The target, a tetratricopeptide repeat-containing protein from Pseudobutyrivibrio (possibly a single domain of it): MNKDDIQSISNLINDLDQKAAKAVADKEYDEAVTIYQEILGAYETLRLEKSCGRTLLNIANVMLLKGDTEKAKEYIDIAADINDLQNDYMDCVNIQILRSNMYLPSAYRCVEV

The starting design, a 91-residue minibinder: SLMTKEEEKELYKVYDELIDKILENPKDLKEIKKLFKKLIKLFKKGKLDEEKNERMKFKLKFIFKVLKIFFKKGGLNPDEELKDVEKEVFN

This is the structural model for those sequences.
């Protein structure tokens, strides 16, 4: 694929991401999960594993907003298995934030090592 | 109604061929449409387990949206080229 084709697909995914963010802001959490499931399907199709991991964390966050901590934990664990924590600082920070909310300073010092 | 192991293997083989073709040469619209139709036919022929079935539905919906973009880029009317396929994906 050329740059123009990649940009067209990226625009499609960005549009979905904006719709998901709006659904979250409107507290339409079931709709947000459905849209993030479509985004997950997009990244699965494109074989972009790290993007799948980040999308799973977005779904986990929505599950926490809904109060479904059991489902949130399931999505966080799948995302952690996918992500390379040594080479992906922002995903490491996001996983630790979701697991504890108190973990951001410790995760930041981890990267400095 | 559940797919046999052989049917499931063929389904994912065609899925992988379709994705490879899209990534390698998205302008080969005739072959891509042919593979997509074959994939939908295999998906409708039997049932994957509940989780795999749901994941495949989201993949098919995304692939359909991607094909609309590439048909339009090719100077074709995606609504006319993909109308029969749209019913099968979103039904």
């Amino acid at each position: 694929m050329n740059k123009d084709d990649i940009q067209s697909i990226s625009n499609l995914i960005n549009d979905l991401d904006q719709k998901a963010a709006k659904a979250v802001a409107d507290k339409e959490y079931d709709e947000a999960v459905t849209i993030y499931q479509e985004i997950l399907g997009a990244y699965e199709t494109l074989r972009l594993e790290k993007s799948c991991g980040r999308t799973l964390l977005n779904i986990a966050n929505v599950m926490l907003l809904k109060g479904d901590t059991e489902k949130a934990k399931e999505y966080i664990d799948i995302a952690a298995d996918i992500n390379d924590l040594q080479n992906d600082y922002m995903d490491c920070v996001n996983i630790q934030i979701l697991r504890s909310n108190m973990y951001l300073p410790s995760a930041y010092r981890c990267v400095e090592v | 109604s559940l797919m046999t192991k052989e049917e499931e293997k063929e389904l994912y083989k065609v899925y992988d061929e379709l994705i490879d073709k899209i990534l390698e040469n998205p302008k080969d619209l005739k072959e891509i449409k042919k593979l997509f139709k074959k994939l939908i036919k295999l998906f409708k022929k039997g049932k994957l387990d509940e989780e795999k079935n749901e994941r495949m539905k989201f993949k098919l919906k995304f692939i359909f949206k991607v094909l609309k973009i590439f048909f339009k880029k090719g100077g074709l009317n995606p609504d006319e080229e993909l109308k029969d396929v749209e019913k099968e994906v979103f039904n």

The site is mostly helical. On the target, Ile9, Leu12, Ile13, Ala42, Thr45 and Leu46 form a largely nonpolar patch, bordered by the acidic Asp4, Asp5, Glu38 and Glu44 and by the loop residues Met1 and Arg47. The binder lays its third helix across this patch, while its first helix reaches the loop residues. All structures and binding effects described here are model predictions, not laboratory measurements. Each step makes two replacements in the baseline, the best design up to that point.

The first step is F58S/K73H. Binder Phe58 rests against target Gln37 and Glu38, while Lys73 forms salt bridges with target Asp4 and Asp5 and hydrogen bonds to Ser8 and the Asp4 backbone. The modelled interface deteriorates, so the starting design remains the baseline. Ser58 makes no lasting contact, and His73 hydrogen bonds to target Asp5 and Ser8 without the salt bridges. Losing a positive charge beside two carboxylates is a plausible cost, though either replacement could contribute.

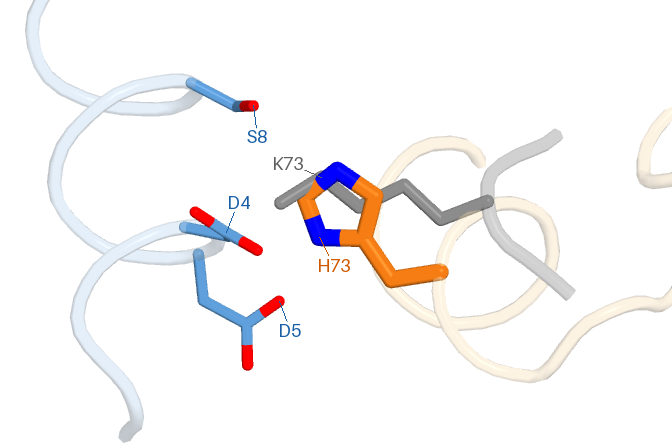
K73H beside Asp4, Asp5 and Ser8, with the old side chain in gray, the new one in orange and target residues in blue. Dashes in these pictures mark polar contacts in a single prediction; the text goes by what most predictions agree on, which may be fewer bonds.

I22N/K73Y changes the same lysine along with binder Ile22, which only grazes target Met1. The calculation strongly disfavors the pair. No reliable binding geometry emerges, so there are no new contacts to read. Tyrosine, like a mostly neutral histidine, cannot supply lysine's charge, although asparagine might also disturb the binder's own packing.

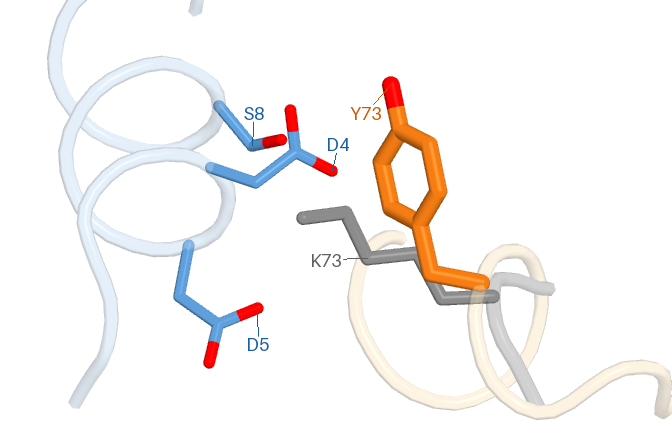
K73Y, laid onto the earlier design's pose, near target Asp4, Asp5 and Ser8.

In I19K/R55K, binder Ile19 starts out against target Thr45 and Arg47. Binder Arg55 hydrogen bonds to the side chain and backbone of target Gln37, touches Leu40 and pairs with Glu44. The change is predicted to be very harmful, and the binder's placement becomes uncertain. Lysine keeps the charge at 55, but at 19 it puts a cation near target Arg47, which may be the larger problem.

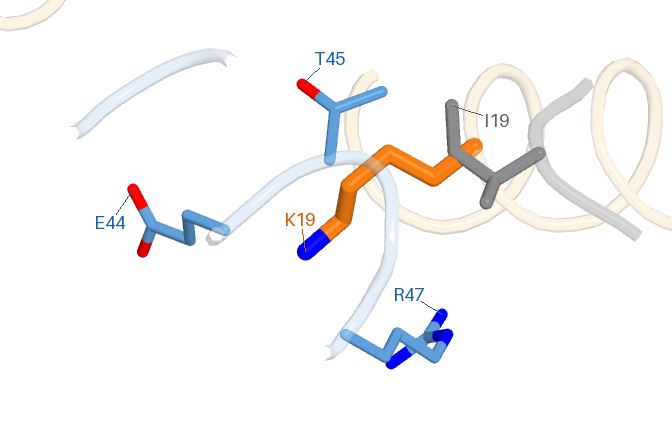
I19K with target Glu44, Thr45 and Arg47.

I19E/I69S gives position 19 the opposite charge and replaces binder Ile69, which lies against target Ser8 and Leu12. The modelled interface deteriorates sharply, leaving no trustworthy arrangement. Both replacements remove nonpolar surface, and any attraction between glutamate and target Arg47 seems insufficient to compensate.

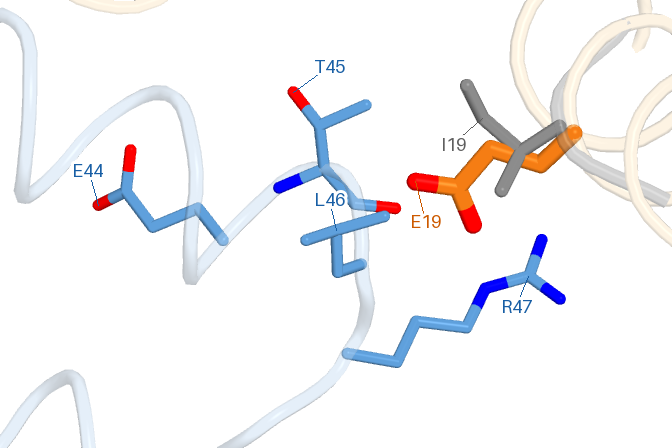
I19E, laid onto the earlier design's pose, near target Glu44, Thr45, Leu46 and Arg47.

D20Q/K59L alters binder Asp20, a salt-bridge partner of target Arg47, and Lys59, which lies along target Glu44. This step is disfavored by the calculation. Gln20 has no stable partner, Leu59 touches target Gly41 instead of Glu44, and binder Arg55 loses its hold on target Leu40 and the Gln37 side chain. The missing salt bridge is a likely cost, but it cannot be separated from these shifts.

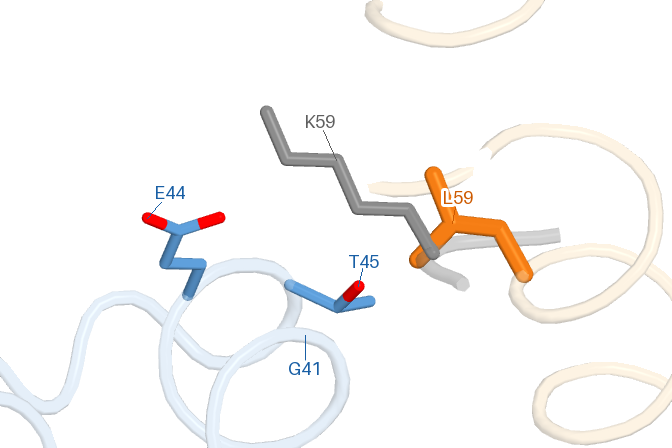
K59L with target Gly41, Glu44 and Thr45.

Next comes L23A/F58M. Binder Leu23 meets target Met1 through both packing and a hydrogen bond between backbones, and Phe58 covers target Gln37 and Glu38. The pair is predicted to be harmless but brings no gain, and it is not kept. Ala23 retains the backbone bond, which needs no particular side chain, and Met58 reaches the same residues as phenylalanine, so an aromatic ring appears unnecessary there.

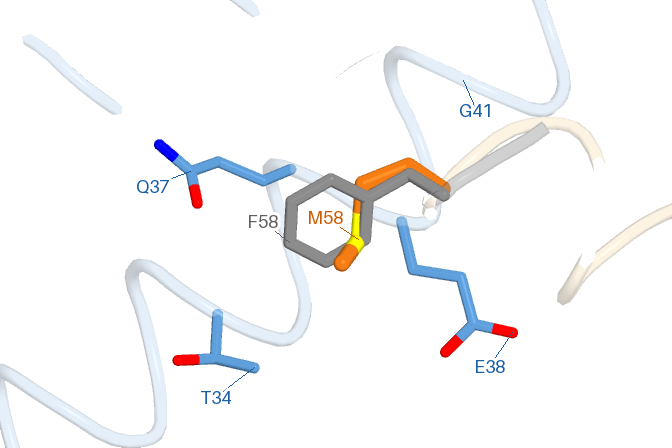
F58M with target Thr34, Gln37, Glu38 and Gly41.

D20K/F62N reverses the charge facing target Arg47 and replaces binder Phe62, which sits among target Leu12, Ile13, Ala42, Thr45 and Leu46. The calculation disfavors it heavily and cannot settle on a bound position. Lysine could repel the arginine, and a small polar asparagine is a poor filler for a nonpolar hollow. Either might be enough.

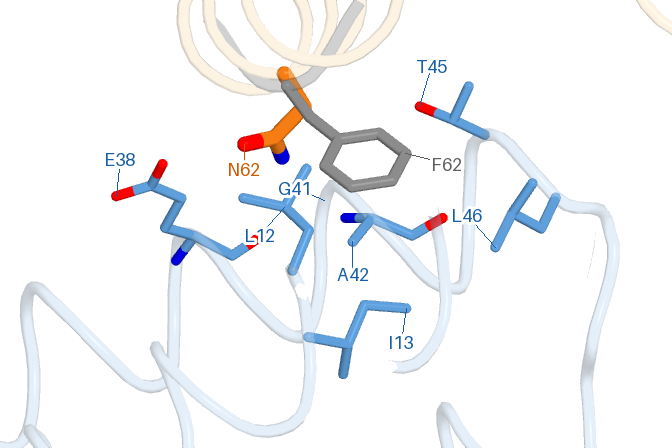
F62N, laid onto the earlier design's pose, among target Leu12, Ile13, Glu38, Gly41, Ala42, Thr45 and Leu46.

D20A/F70V removes the Asp20 carboxylate from target Arg47 and shrinks binder Phe70, which contacts target Asp5 and Ile9. This is predicted to be very harmful, with no dependable docking. The drop exceeds that of D20Q/K59L, hinting that the lost bulk at 70 adds to the lost charge.

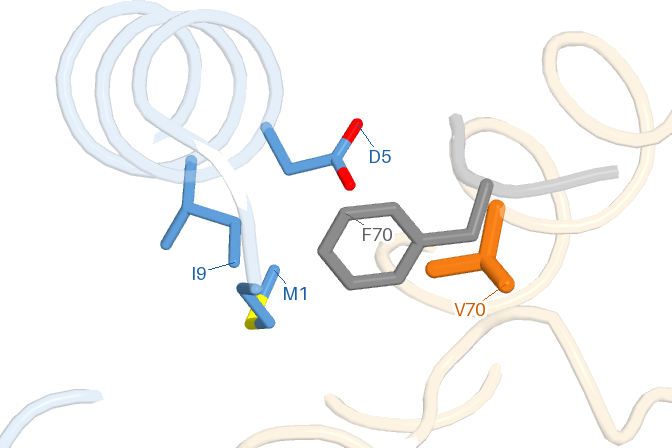
F70V with target Met1, Asp5 and Ile9.

R55K/F58L revisits the binder arginine that engages target Gln37, Leu40 and Glu44, and the phenylalanine over Gln37 and Glu38. The modelled interface is about as good as before, and the baseline stands. Leu58 preserves the packing, whereas Lys55 holds no persistent contact. Arginine's network therefore looks dispensable here, which points to I19K as the likelier cause of the I19K/R55K result.

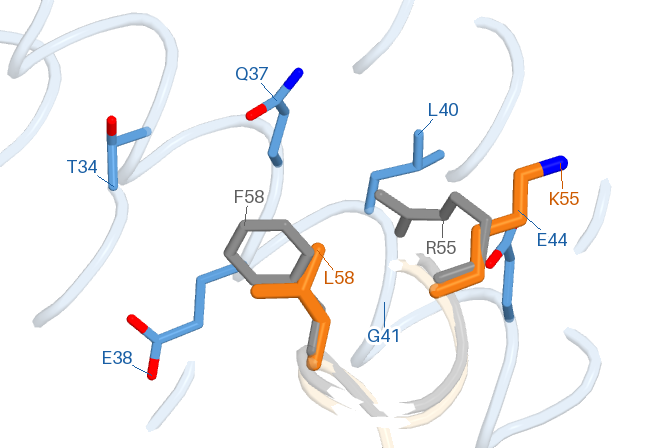
R55K and F58L with target Thr34, Gln37, Glu38, Leu40, Gly41 and Glu44.

I19L/R55Y swaps the isoleucine against target Thr45 and Arg47 for its isomer and exchanges the same arginine for an aromatic residue. The step is strongly disfavored, and the model finds no convincing complex. Tyrosine may be too bulky or may miss the charge that lysine kept near target Glu44. Position 19 might also need isoleucine's particular shape.

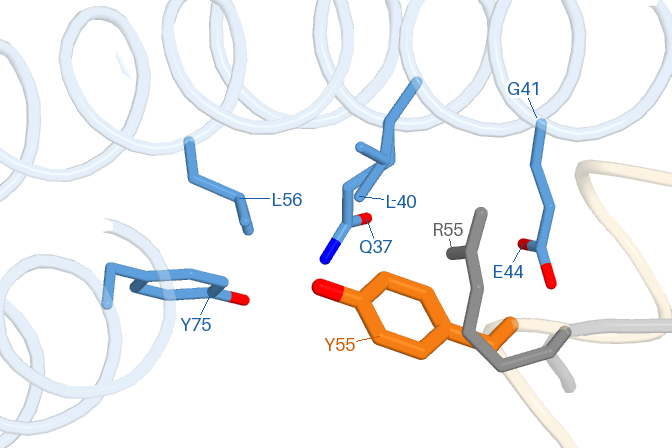
R55Y with target Gln37, Leu40, Gly41, Glu44, Leu56 and Tyr75.

Y15K/K59I replaces binder Tyr15, which only brushes target Glu44 and Thr45, and Lys59, which runs alongside Glu44. The modelled interface improves, and this design becomes the baseline. Lys15 has no regular partner, and Ile59 keeps the Glu44 contact that Leu59 lost. Isoleucine may fit more snugly, but the contacts do not explain the gain or assign it to one replacement.

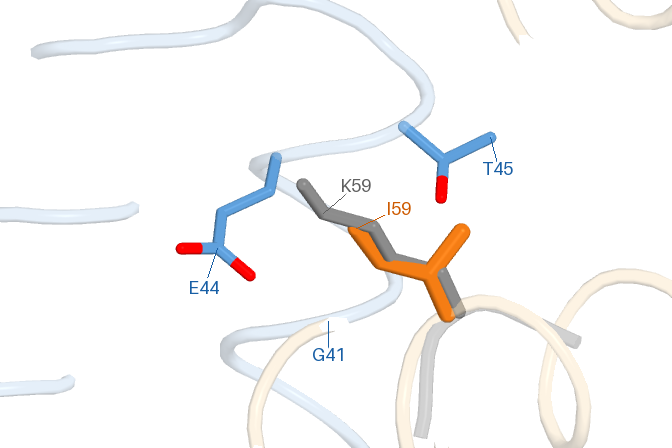
K59I with target Gly41, Glu44 and Thr45.

F58S/I69L changes binder Phe58, over target Gln37 and Glu38, and Ile69, now touching only target Leu12. The calculation is essentially indifferent, so neither is adopted. Ser58 hydrogen bonds to the target Gln37 backbone, and Leu69 reaches both Ser8 and Leu12, while several nearby contacts rearrange. Since serine is tolerated here, K73H becomes the stronger suspect in the first step, although the backgrounds differ.

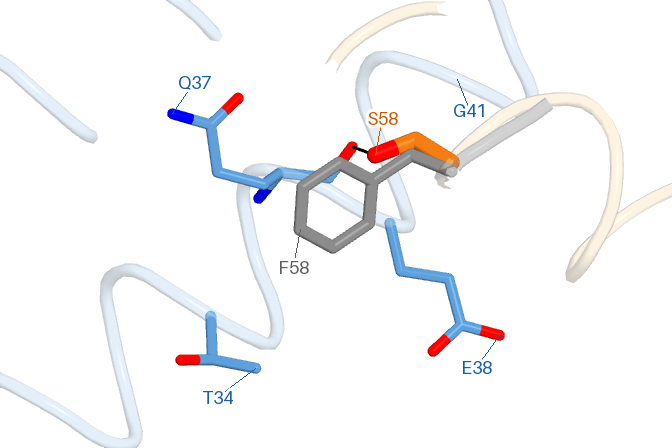
F58S with target Thr34, Gln37, Glu38 and Gly41.

With D20Y/F62M, the binder gives up the aspartate paired with target Arg47 and the ring set among target Leu12, Ala42, Thr45 and Leu46. The modelled interface deteriorates severely, and no binding mode is well supported. Flexible methionine may fill the hollow less well than a rigid ring, but both replacements at 62 came with the loss of Asp20, so the causes remain entangled.

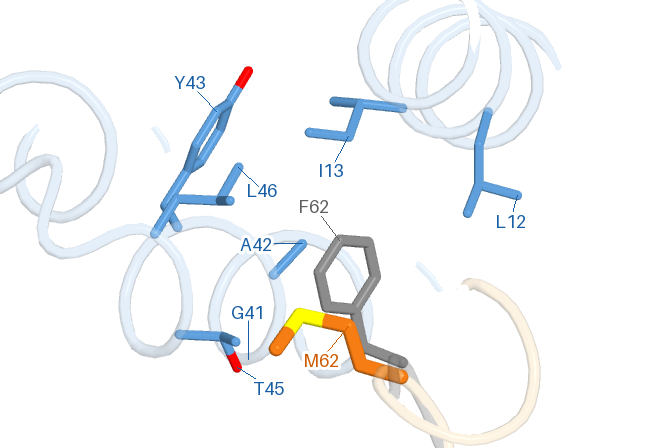
F62M, laid onto the earlier design's pose, among target Leu12, Ile13, Gly41, Ala42, Tyr43, Thr45 and Leu46.

L23F/E51I enlarges the binder leucine on target Met1 and replaces Glu51, which has no consistent target contact. The pair is predicted to be helpful and is carried forward. Phe23 keeps its interactions with Met1 and extends to target Leu46, while Ile51 stays clear of the target. Binder Phe62 also regains target Ile13, Ile69 regains Ser8, and Lys15 bonds to the Thr45 backbone. Fuller coverage of the nonpolar patch is a reasonable explanation, though removing an acid near an acidic target could also help.

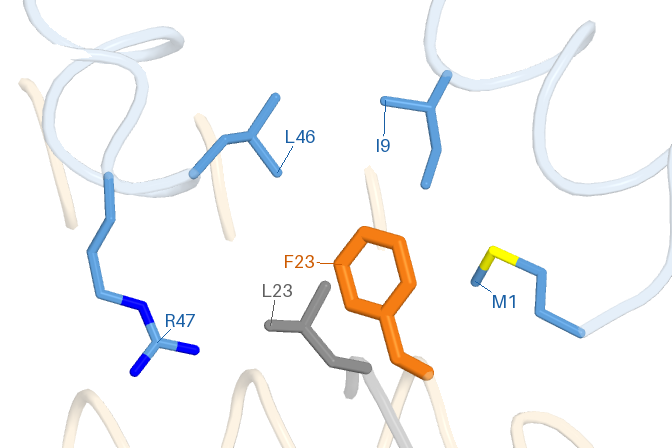
L23F with target Met1, Ile9, Leu46 and Arg47.

F23V/R55F trims the new ring on target Met1 and Leu46 and replaces the arginine spanning target Gln37, Leu40 and Glu44. The calculation disfavors this by a wide margin. Val23 keeps only the backbone bond to Met1, and Phe55 touches only Leu40, without hydrogen bonds or a salt bridge. Alanine at 23 and lysine at 55 were tolerated earlier, so an uncharged ring at 55 is the likelier culprit, with lost packing at 23 perhaps adding to it.

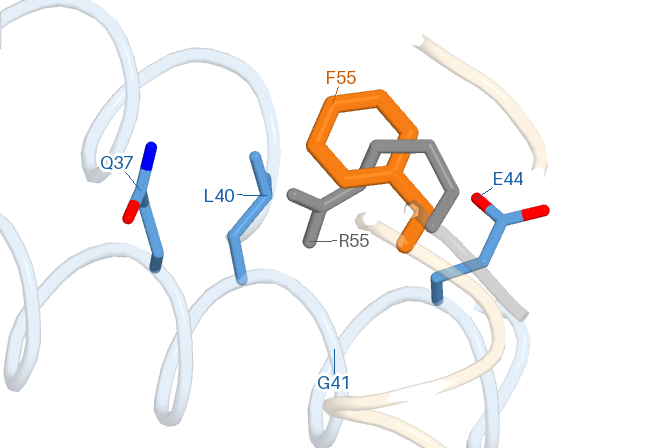
R55F with target Gln37, Leu40, Gly41 and Glu44.

R55F/K65D removes binder Arg55 from that same network and reverses the charge of Lys65, which pairs with target Glu38. The predicted harm is large, and the complex is too uncertain to inspect. The salt bridges to target Glu38 and Glu44 both become impossible, and aspartate would probably repel Glu38.

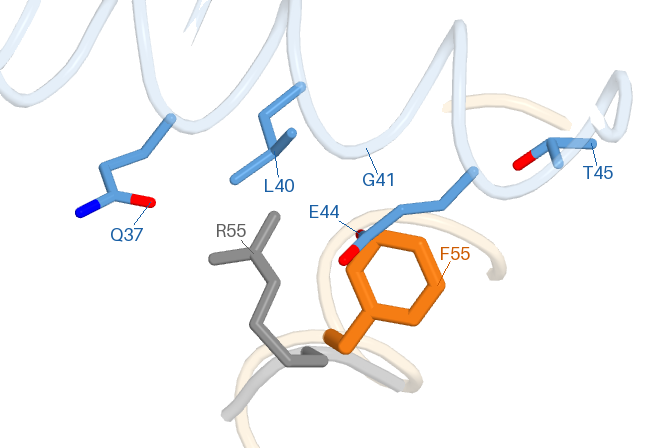
R55F, laid onto the earlier design's pose, near target Gln37, Leu40, Gly41, Glu44 and Thr45.

E54K/F64G changes two binder residues with no sustained target contact. The modelled interface improves, and both replacements join the baseline. Lys54 now leans on target Gln37, Gly64 makes no contact, and binder Lys73 recovers its salt bridge to target Asp4, although a few contacts elsewhere lapse. Trading an acid for a base plausibly suits this acidic surface. The contacts suggest no role for glycine, which usually destabilizes helices.

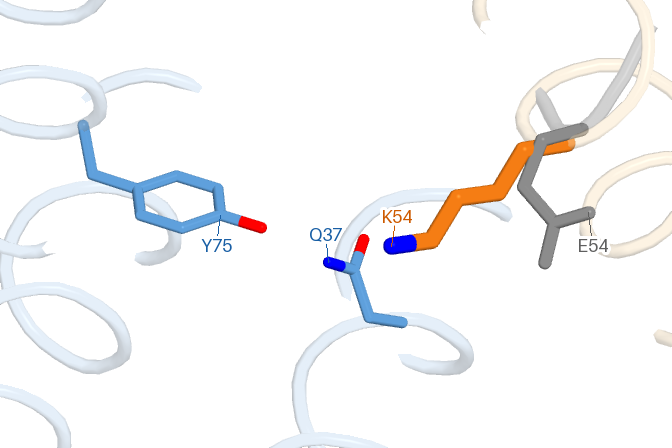
E54K with target Gln37 and Tyr75.

The best design overall carries Y15K/L23F/E51I/E54K/K59I/F64G. The calculation favors it far above the starting design and places it on the target with confidence.

Its sequence is: SLMTKEEEKELYKVKDELIDKIFENPKDLKEIKKLFKKLIKLFKKGKLDEIKNKRMKFILKFIGKVLKIFFKKGGLNPDEELKDVEKEVFN

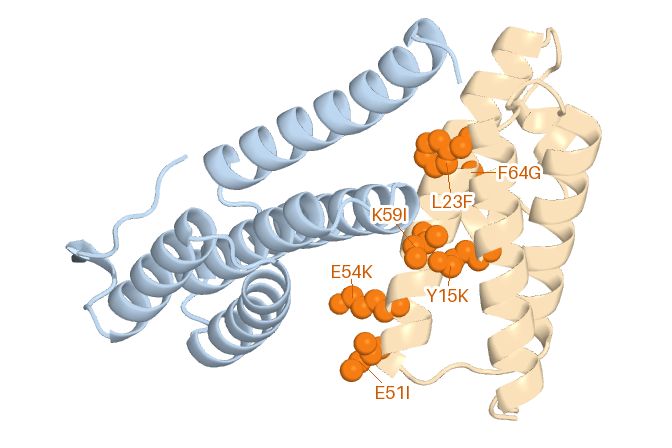
The final complex, with the target in pale blue, the binder in pale orange and the side chains that differ from the start as orange spheres.

For this target, the predictions favor a nonpolar center with complementary charges around it, although paired replacements leave each position's role an inference. At the center, binder Phe62 sits among target Leu12, Ile13, Ala42 and Thr45, supported by Ile19, Ile63, Val66, Ile69 and Phe70. Phenylalanine at binder position 23 reaches target Met1 and Leu46, and isoleucine suits 59. Around the rim, the favored binder has Asp16 and Asp20 facing target Arg47, Lys73 facing Asp4 and Asp5, Lys61 and Lys65 facing Glu38, Lys54 beside Gln37, and arginine at 55 near Glu44, where lysine is also tolerated.

Binder position 58 is the most permissive, accepting methionine, leucine and, in one background, serine, while 69 accepts leucine. The predictions argue against replacing Ile19 or Asp20, putting an aromatic ring at 55, shrinking the side chains at 62 or 70, making 69 polar, or giving up the positive charge at 65 or 73.